Target: STAS/SEC14 domain-containing protein from Sphingomonadales, possibly a single domain of it.

Target sequence: MFTFIEDLPADVLGVEASGPITHEDYQKLIPRVDAMLGKGPIKALYIFNEGVTEFSPQAFWDDQVFTVRHWRDFSHLAIVSDVGWARLATRMFAPLFPAKLKLFRMDQLADAKAWIASAS

Starting minibinder: SDLTEEDRFKLLTLVGREAAEVYKKKGKKGSPIEVLKAALKNLLKYVPKDDKAIAETIRRFLRFVDEEEDQ

A model of the two together, with the target as the first chain:
């Protein structure tokens, strides 16, 4: 499930992932991203919670379609997680992305918010 | 990395696509790390051997997964 974080600067997309990640979650994400695209490159704060239990096969495909569609639309990504495999995937794949990715632990959430807010 | 931006994009999509196929075949038995590792091993078999940059990048990813699992 994606929960959107509302108390952020207007150019920052905030998402917290918890529990099962589904096709419906990506259906909610897409229109928010589309609404922001007209205002320039998007900065994102993505919290990957320890409560994430599974990704459906459809959610994996939706993530790939989203990545292809928006490959150059993000300028910065703050990834916040204590989940070991999520941190590993972030560190391994970050150099492949055109966006600047930075990885934070959950106890560094304030630092992540400060970094993404001031990113340019 | 010696990969072009096009190759980086291609590799990311290949890994994601293969991970989805591995997850589908194994159902819910594999952890995300195990699914990712199997996907990388499968891609290494599929990638042409004369495409050394992509193959070496996949080998680096496999080493990365092994080192992090030891922690």
């Amino acid at each position: 499930m994606f929960t959107f974080i509302e108390d952020l600067p207007a150019d920052v997309l905030g998402v917290e992932a918890s529990g099962p990640i589904t096709h419906e979650d990506y259906q909610k994400l897409i229109p928010r991203v589309d609404a922001m695209l007209g205002k320039g490159p998007i900065k994102a704060l993505y919290i990957f919670n320890e409560g994430v239990t599974e990704f459906s096969p459809q959610a994996f495909w939706d993530d790939q379609v989203f990545t292809v569609r928006h490959w150059r639309d993000f300028s910065h990504l703050a990834i916040v997680s204590d989940v070991g495999w999520a941190r590993l995937a972030t560190r391994m794949f970050a150099p492949l992305f055109p966006a600047k990715l930075k990885l934070f632990r959950m106890d560094q959430l304030a630092d992540a918010k400060a970094w993404i807010a001031s990113a340019s | 990395s010696d990969l072009t931006e096009e190759d980086r994009f291609k590799l990311l999509t290949l890994v994601g696509r293969e991970a989805a196929e591995v997850y589908k075949k194994k159902g819910k038995k594999g952890s995300p790390i195990e699914v990712l590792k199997a996907a990388l091993k499968n891609l290494l078999k599929y990638v042409p051997k004369d495409d050394k940059a992509i193959a070496e990048t996949i080998r680096r990813f496999l080493r990365f997964v092994d080192e992090e699992e030891d922690q």

All structures and binding changes described here were predicted by computation, not measured.

## Candidate 1

F9R+F61V+F64D binding outlook: likely strongly negative. The candidate could not be placed reliably on the target. Binder F9 had rested on target V68 and W71, binder F61 on target M92, F93 and L96, and binder F64 on target L88, R91 and M92. Two charges and a smaller side chain probably suited these largely nonpolar surfaces poorly.

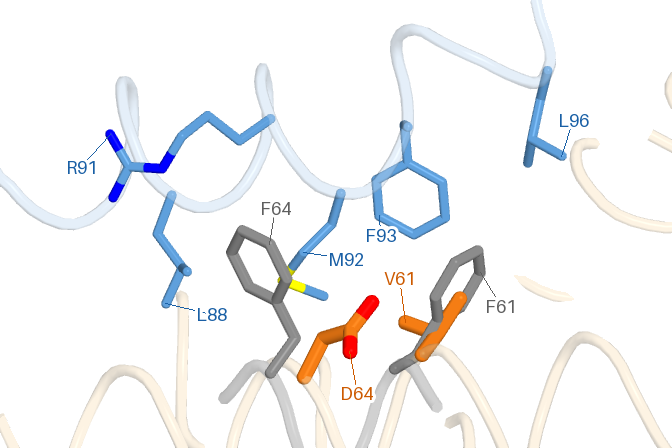
F61V and F64D near target L88, R91, M92, F93 and L96, with old side chains gray, new ones orange and target residues blue. Dashes in these pictures mark polar contacts in a single prediction; the discussion ignores those that don't recur across predictions.

## Candidate 2

Predicted effect on affinity, R8F+A20L+P32I: severely detrimental. Binder R8 had lain against target L96, binder A20 had grazed target F60, and binder P32 had met target W85. All three replacements were hydrophobic and may have crowded the interface, but with no trustworthy model of the complex, the cause remained open.

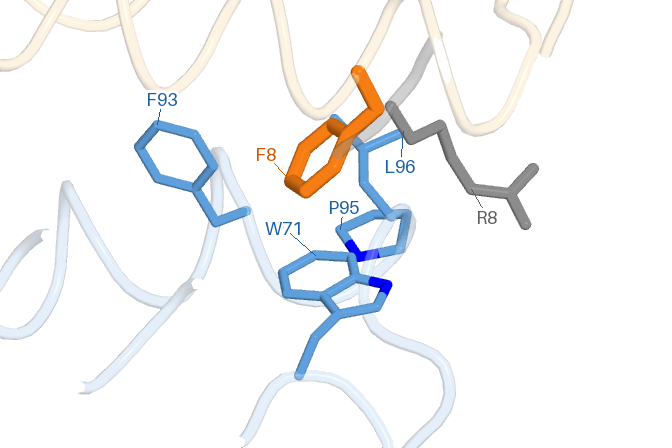
R8F near target W71, F93, P95 and L96.

## Candidate 3

The E5Q+L12G variant was predicted to bind far less strongly than the running best, and its position on the target was uncertain. Binder E5 had made a hydrogen bond to target W71 and a salt bridge with R72, while binder L12 had nestled among target W71, F93, L96 and F97. Glutamine cannot form that salt bridge, and glycine probably left a cavity and loosened the first helix.

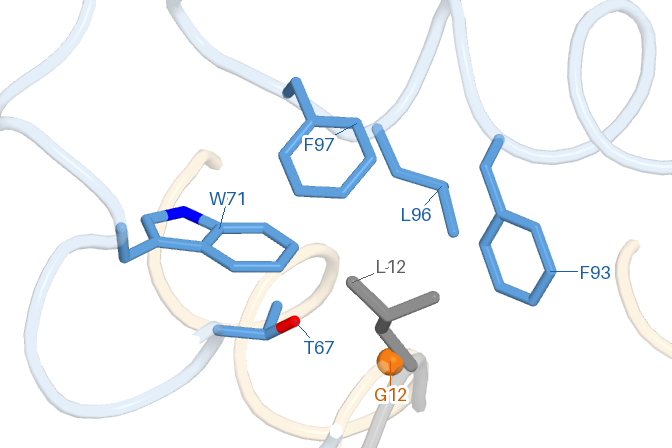
L12G near target T67, W71, F93, L96 and F97.

## Candidate 4

F9Y+I33L+L36M binding outlook: likely neutral. Binder Y9 kept the contacts with target V68 and W71, and binder M36 those with target M92 and F93. Binder residue 33 left target W85 and only brushed L88. Elsewhere, new nonpolar contacts may have offset losses that included the salt bridge from binder E68 to target R91. The starting design remained the running best.

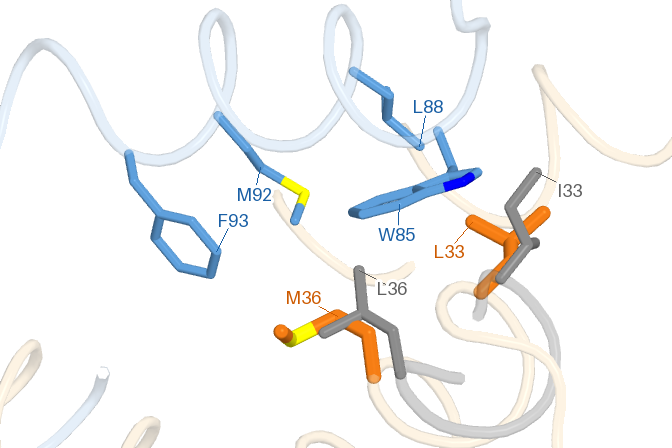
L36M and I33L near target W85, L88, M92 and F93.

## Candidate 5

Predicted effect on affinity, F64M: highly beneficial. Binder M64 touched target L88, R91 and M92, just as phenylalanine had, and binder L40 now reached target M92 too. The flexible methionine probably fitted this surface better than a rigid ring, letting the neighboring helix settle closer. F64M was carried forward into the new running best.

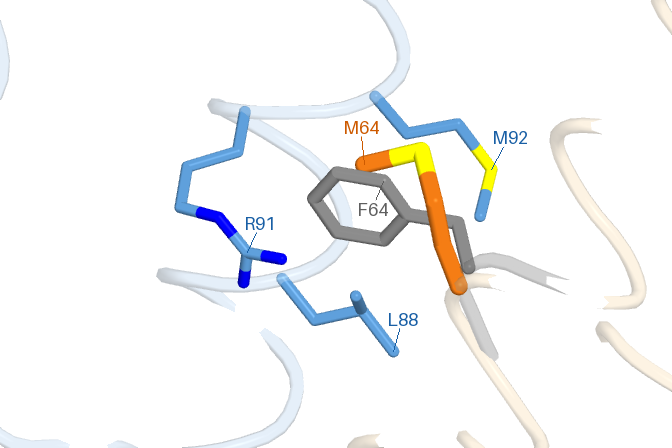
F64M near target L88, R91 and M92.

## Candidate 6

The R17E variant was predicted to bind about as strongly as the running best. Binder R17, on the first helix, had hardly reached target Q64, whereas E17 lay against it. Nearby contacts formed, but binder L12 lost target F93. Charge seemed to matter little beside the neutral glutamine, and the edit was not kept.

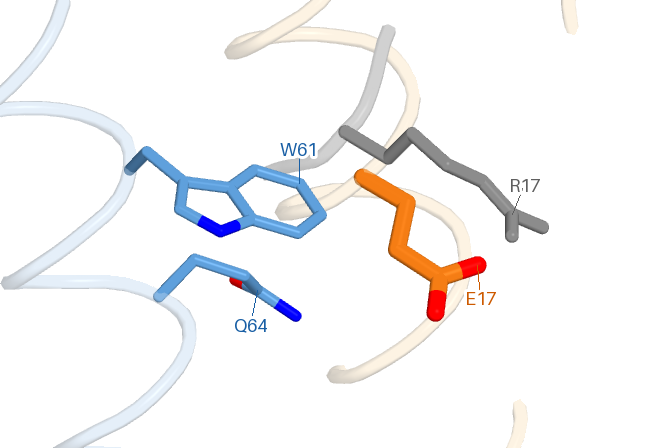
R17E near target W61 and Q64.

## Candidate 7

R17H+A20V binding outlook: likely neutral. Binder H17 only skimmed target Q64, as arginine had. Binder V20 made fuller contact than alanine, meeting target F60 and W61. Valine suits aromatic neighbors but favors a helix less than alanine does, which may have cancelled any benefit. Neither edit was kept.

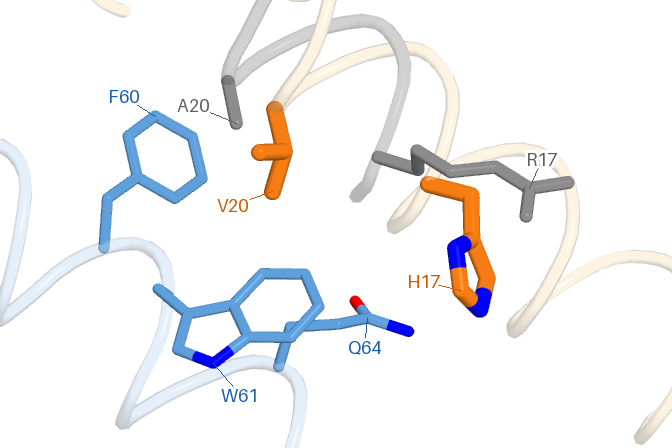
A20V and R17H near target F60, W61 and Q64.

## Candidate 8

Predicted effect on affinity, R8I+F9S+L12E: severely detrimental. No dependable binding arrangement emerged. The original residues, all on the binder's first helix, had together covered target V68, W71, F93, L96 and F97. Serine removed a large hydrophobic side chain, and glutamate would have brought a charge among aromatic rings, both plausible causes of the loss.

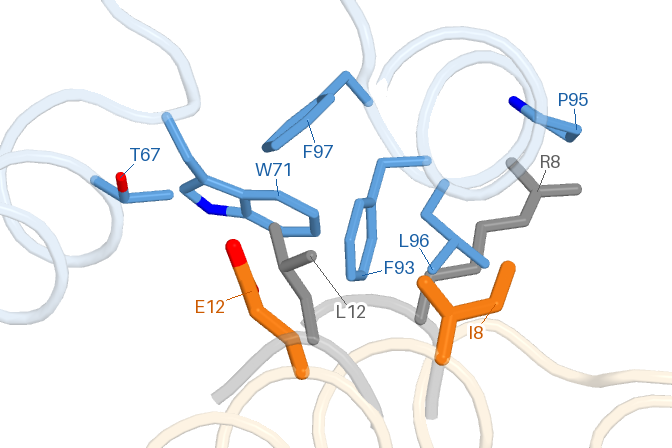
L12E and R8I near target T67, W71, F93, P95, L96 and F97.

## Candidate 9

The R17S+L36E variant was predicted to bind less strongly than the running best. Binder S17 stayed on the fringe of target Q64. Binder E36 retained target F93 but lost M92, as did binder L40. Since position 17 had tolerated other edits, the likelier cause was a carboxylate facing a hydrophobic patch.

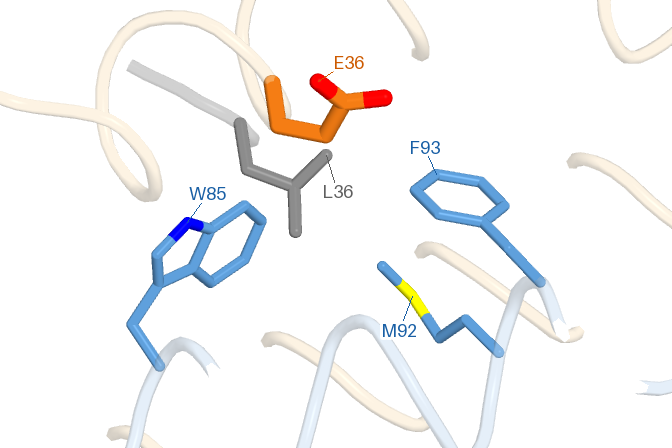
L36E near target W85, M92 and F93.

## Candidate 10

F9L+L12W+M64V binding outlook: likely negative. Binder L9 still met target V68 and W71. Binder W12 gained target T67 and lost L96, while the shorter binder V64 kept target L88 and M92 but no longer reached R91. Staying hydrophobic was evidently not enough, and shape and reach probably mattered too, though no edit was tested alone.

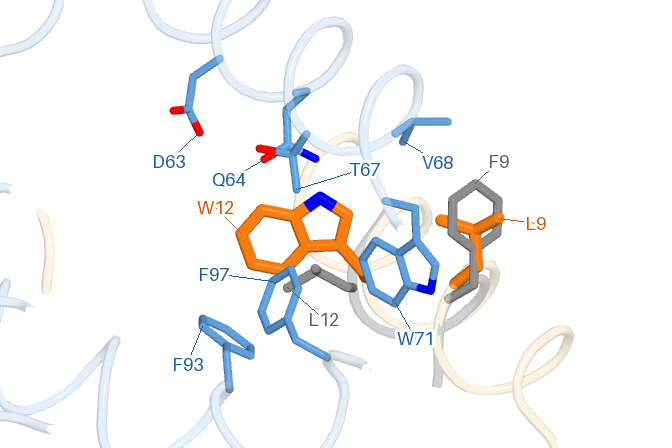
L12W and F9L near target D63, Q64, T67, V68, W71, F93 and F97.

## Candidate 11

Predicted effect on affinity, G16S+I33L: beneficial. Binder G16 had scarcely touched target Q64, but S16 sat against it and formed a hydrogen bond. Binder L33 made only light contact with target W85 and L88, where isoleucine had rested on W85. A small hydroxyl group suits a glutamine amide, so serine was a plausible contributor, though the edits' shares could not be separated. Both joined the running best.

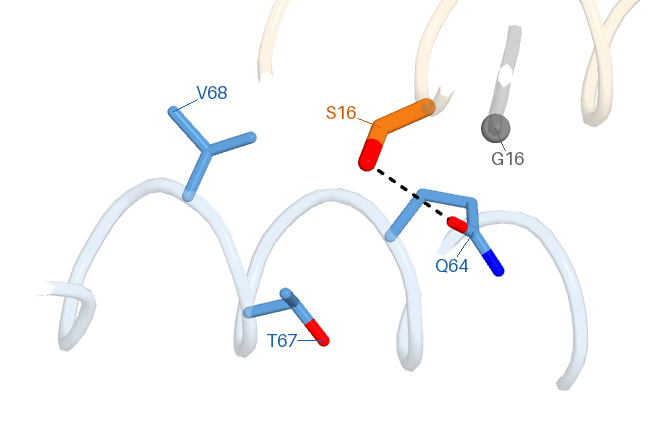
G16S near target Q64, T67 and V68.

## Candidate 12

The Y23P variant was predicted to bind less strongly than the running best. Binder P23 still touched target P57 and F60, but lacked the tyrosine's hydrogen bond to the backbone of target F55. The bond from binder S16 to target Q64 also disappeared. Proline may have distorted the first helix, and new contacts elsewhere did not compensate.

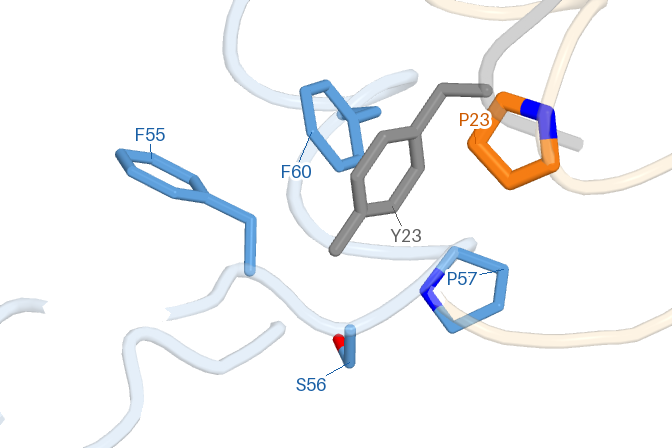
Y23P near target F55, S56, P57 and F60.

## Candidate 13

L33W binding outlook: likely negative. On the binder's second helix, W33 pressed against target G84, W85 and L88, whereas leucine had only brushed the last two. The extra contact did not explain the result, although the large ring may have been a strained fit.

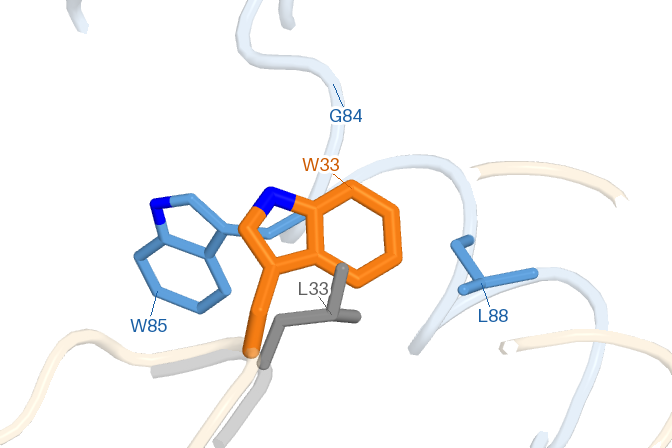
L33W near target G84, W85 and L88.

## Candidate 14

Predicted effect on affinity, V15A+A19L+L43A: beneficial. Binder A15 kept the contact with target F93, binder L19 kept that with target F60, and binder residue 43 had no consistent target contact before or after. Binder S16 eased away from target Q64, and binder E68 lost its salt bridge with target R91. These contacts did not account for the gain, though leucine may have covered F60 more fully while A15 left more room beside F93. All three edits entered the running best.

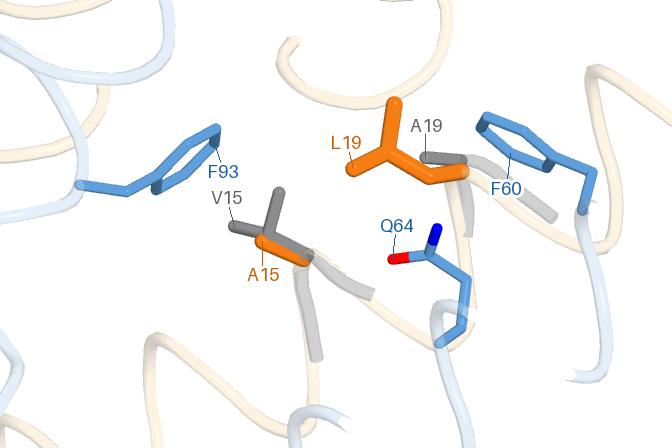
A19L and V15A near target F60, Q64 and F93.

## Candidate 15

The L11Y+L36M variant was predicted to bind far less strongly than the running best. Binder Y11 kept target L96 and extended to F93, while binder M36 left target M92 and F93 for A89. Binder A15 also lost target F93, and binder L40 lost target M92. The bulky tyrosine may have disturbed the fit around F93, but its effect was not isolated.

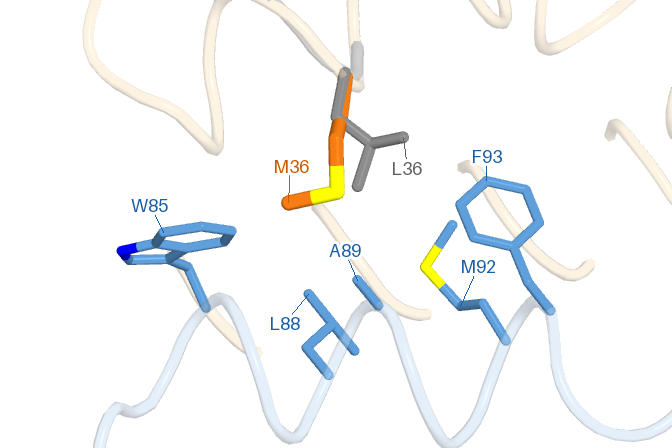
L36M near target W85, L88, A89, M92 and F93.

## Candidate 16

V35I+L36M binding outlook: likely neutral. Binder residue 35 made no lasting target contact in either form. Binder M36 kept target M92 and traded F93 for A89. The salt bridge from binder E68 to target R91 returned, while binder L33 lost target W85. Methionine thus appeared tolerable at 36 in this setting, but neither edit was kept.

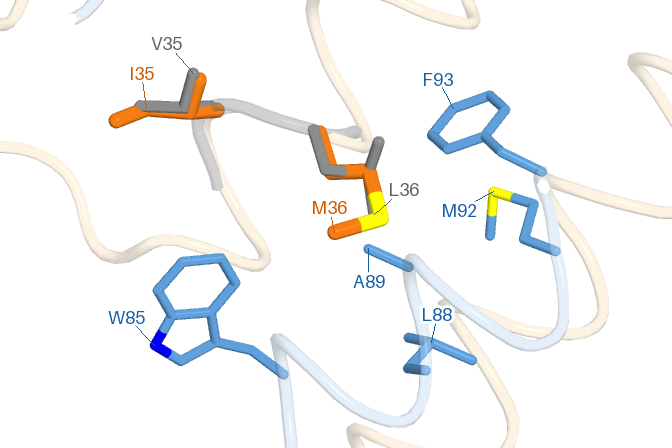
L36M and V35I near target W85, L88, A89, M92 and F93.

## Candidate 17

Predicted effect on affinity, L36M+P48I: severely detrimental. Binder M36 kept target F93 and traded M92 for A89. The binder shifted on the target, with A15 and F61 both losing target F93 and Y23 losing its nonpolar contact with target F55. Binder residue 48 had no regular target contact either way, but replacing a rigid loop proline may have changed how the helices sat together.

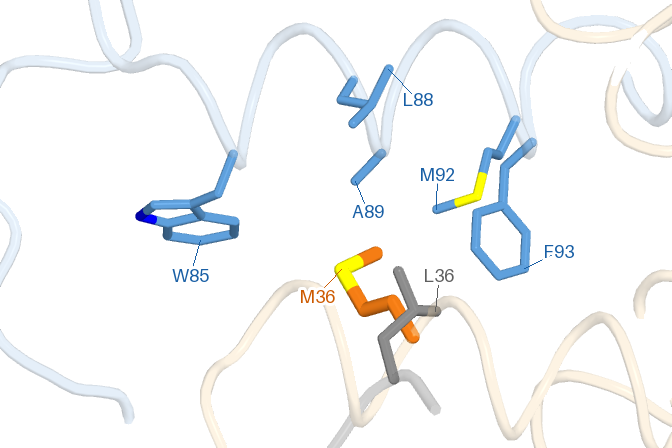
L36M near target W85, L88, A89, M92 and F93.

## Candidate 18

The F61M variant was predicted to bind about as strongly as the running best. On the binder's third helix, M61 preserved the contacts with target M92 and F93 and added L96. Either large hydrophobic side chain seemed adequate here, unlike at binder position 64, where the same swap had helped. The edit was not kept.

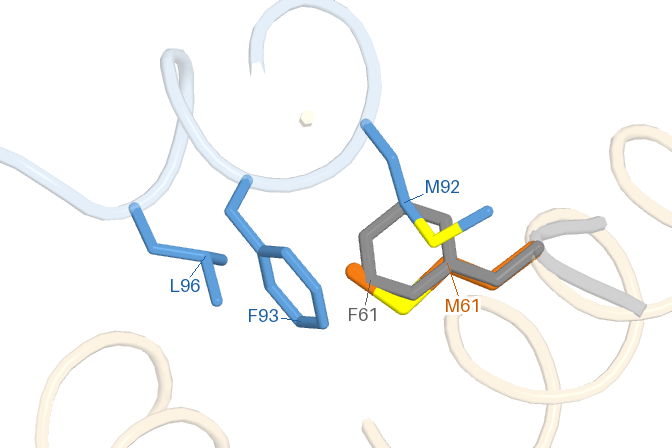
F61M near target M92, F93 and L96.

## Candidate 19

T13V+L36M+D70A binding outlook: likely neutral. Binder V13 rested on target V68, which threonine had only grazed, and binder M36 again kept target M92 while exchanging F93 for A89. Binder residue 70 had no stable target contact before or after. A nonpolar gain at 13 may have balanced a loss at 36, and none of the edits was kept.

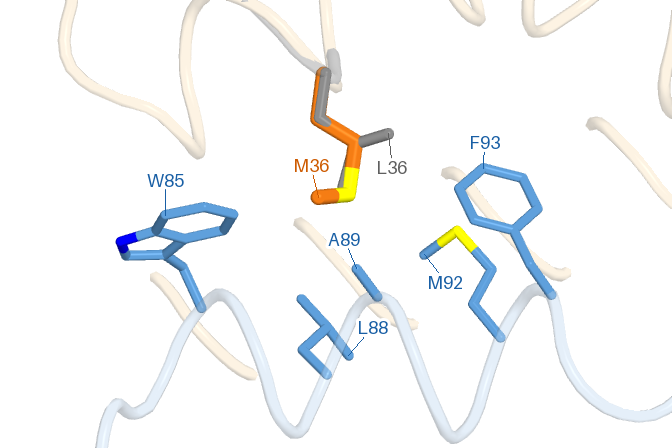
L36M near target W85, L88, A89, M92 and F93.

## The overall best

Candidate 14 was the best design, carrying V15A+G16S+A19L+I33L+L43A+F64M. It had a confidently modelled interface and was predicted to bind far more strongly than the starting design.

Final sequence: SDLTEEDRFKLLTLASRELAEVYKKKGKKGSPLEVLKAALKNALKYVPKDDKAIAETIRRFLRMVDEEEDQ

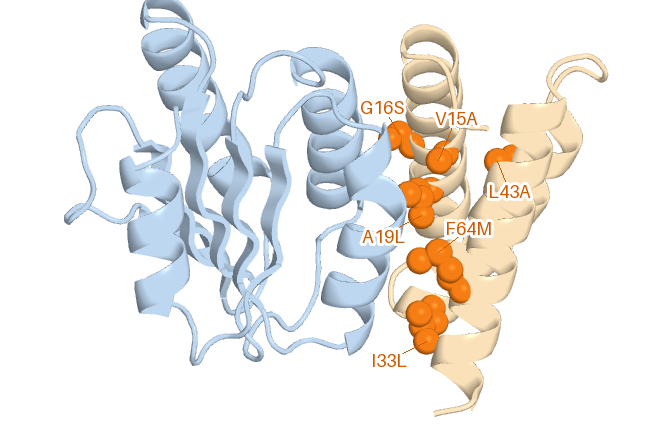
The final complex, with the target pale blue, the binder pale orange and side chains that differ from the start shown as orange spheres.

## What the target wants

The predictions favored well-fitted hydrophobic side chains over a broad nonpolar surface. On the binder's first helix, that meant an aromatic residue at 9 against target V68 and W71, and leucine at 12 among target T67, W71, L96 and F97. The best design also had leucine at 11 beside target L96, alanine at 15 beside F93 and leucine at 19 on F60. On the other helices, binder L36, L40 and F61 (or M61) gathered around target M92 and F93, with P32 and L33 at target W85. The clearest single preference was methionine over phenylalanine at binder position 64, against target L88, R91 and M92.

Polar contacts framed this surface. The predictions favored keeping binder Y23, bonded to the backbone of target F55, and the best design retained salt bridges from binder E5 to target R72 and from binder K28 to target E54. Binder S16 arrived with an improvement, although its hydrogen bond to target Q64 did not feature in the final interface. Binder position 17 was permissive.

The predictions disfavored proline at binder position 23 and tryptophan at 33. On the weaker evidence of combined edits, they also argued against charges at binder positions 9, 12, 36 and 64, much smaller residues at 9, 12, 61 and 64, large rings at 11 and 12, and replacing the loop proline at 48. Added contact often brought no predicted gain, so fit appeared to matter more than bulk.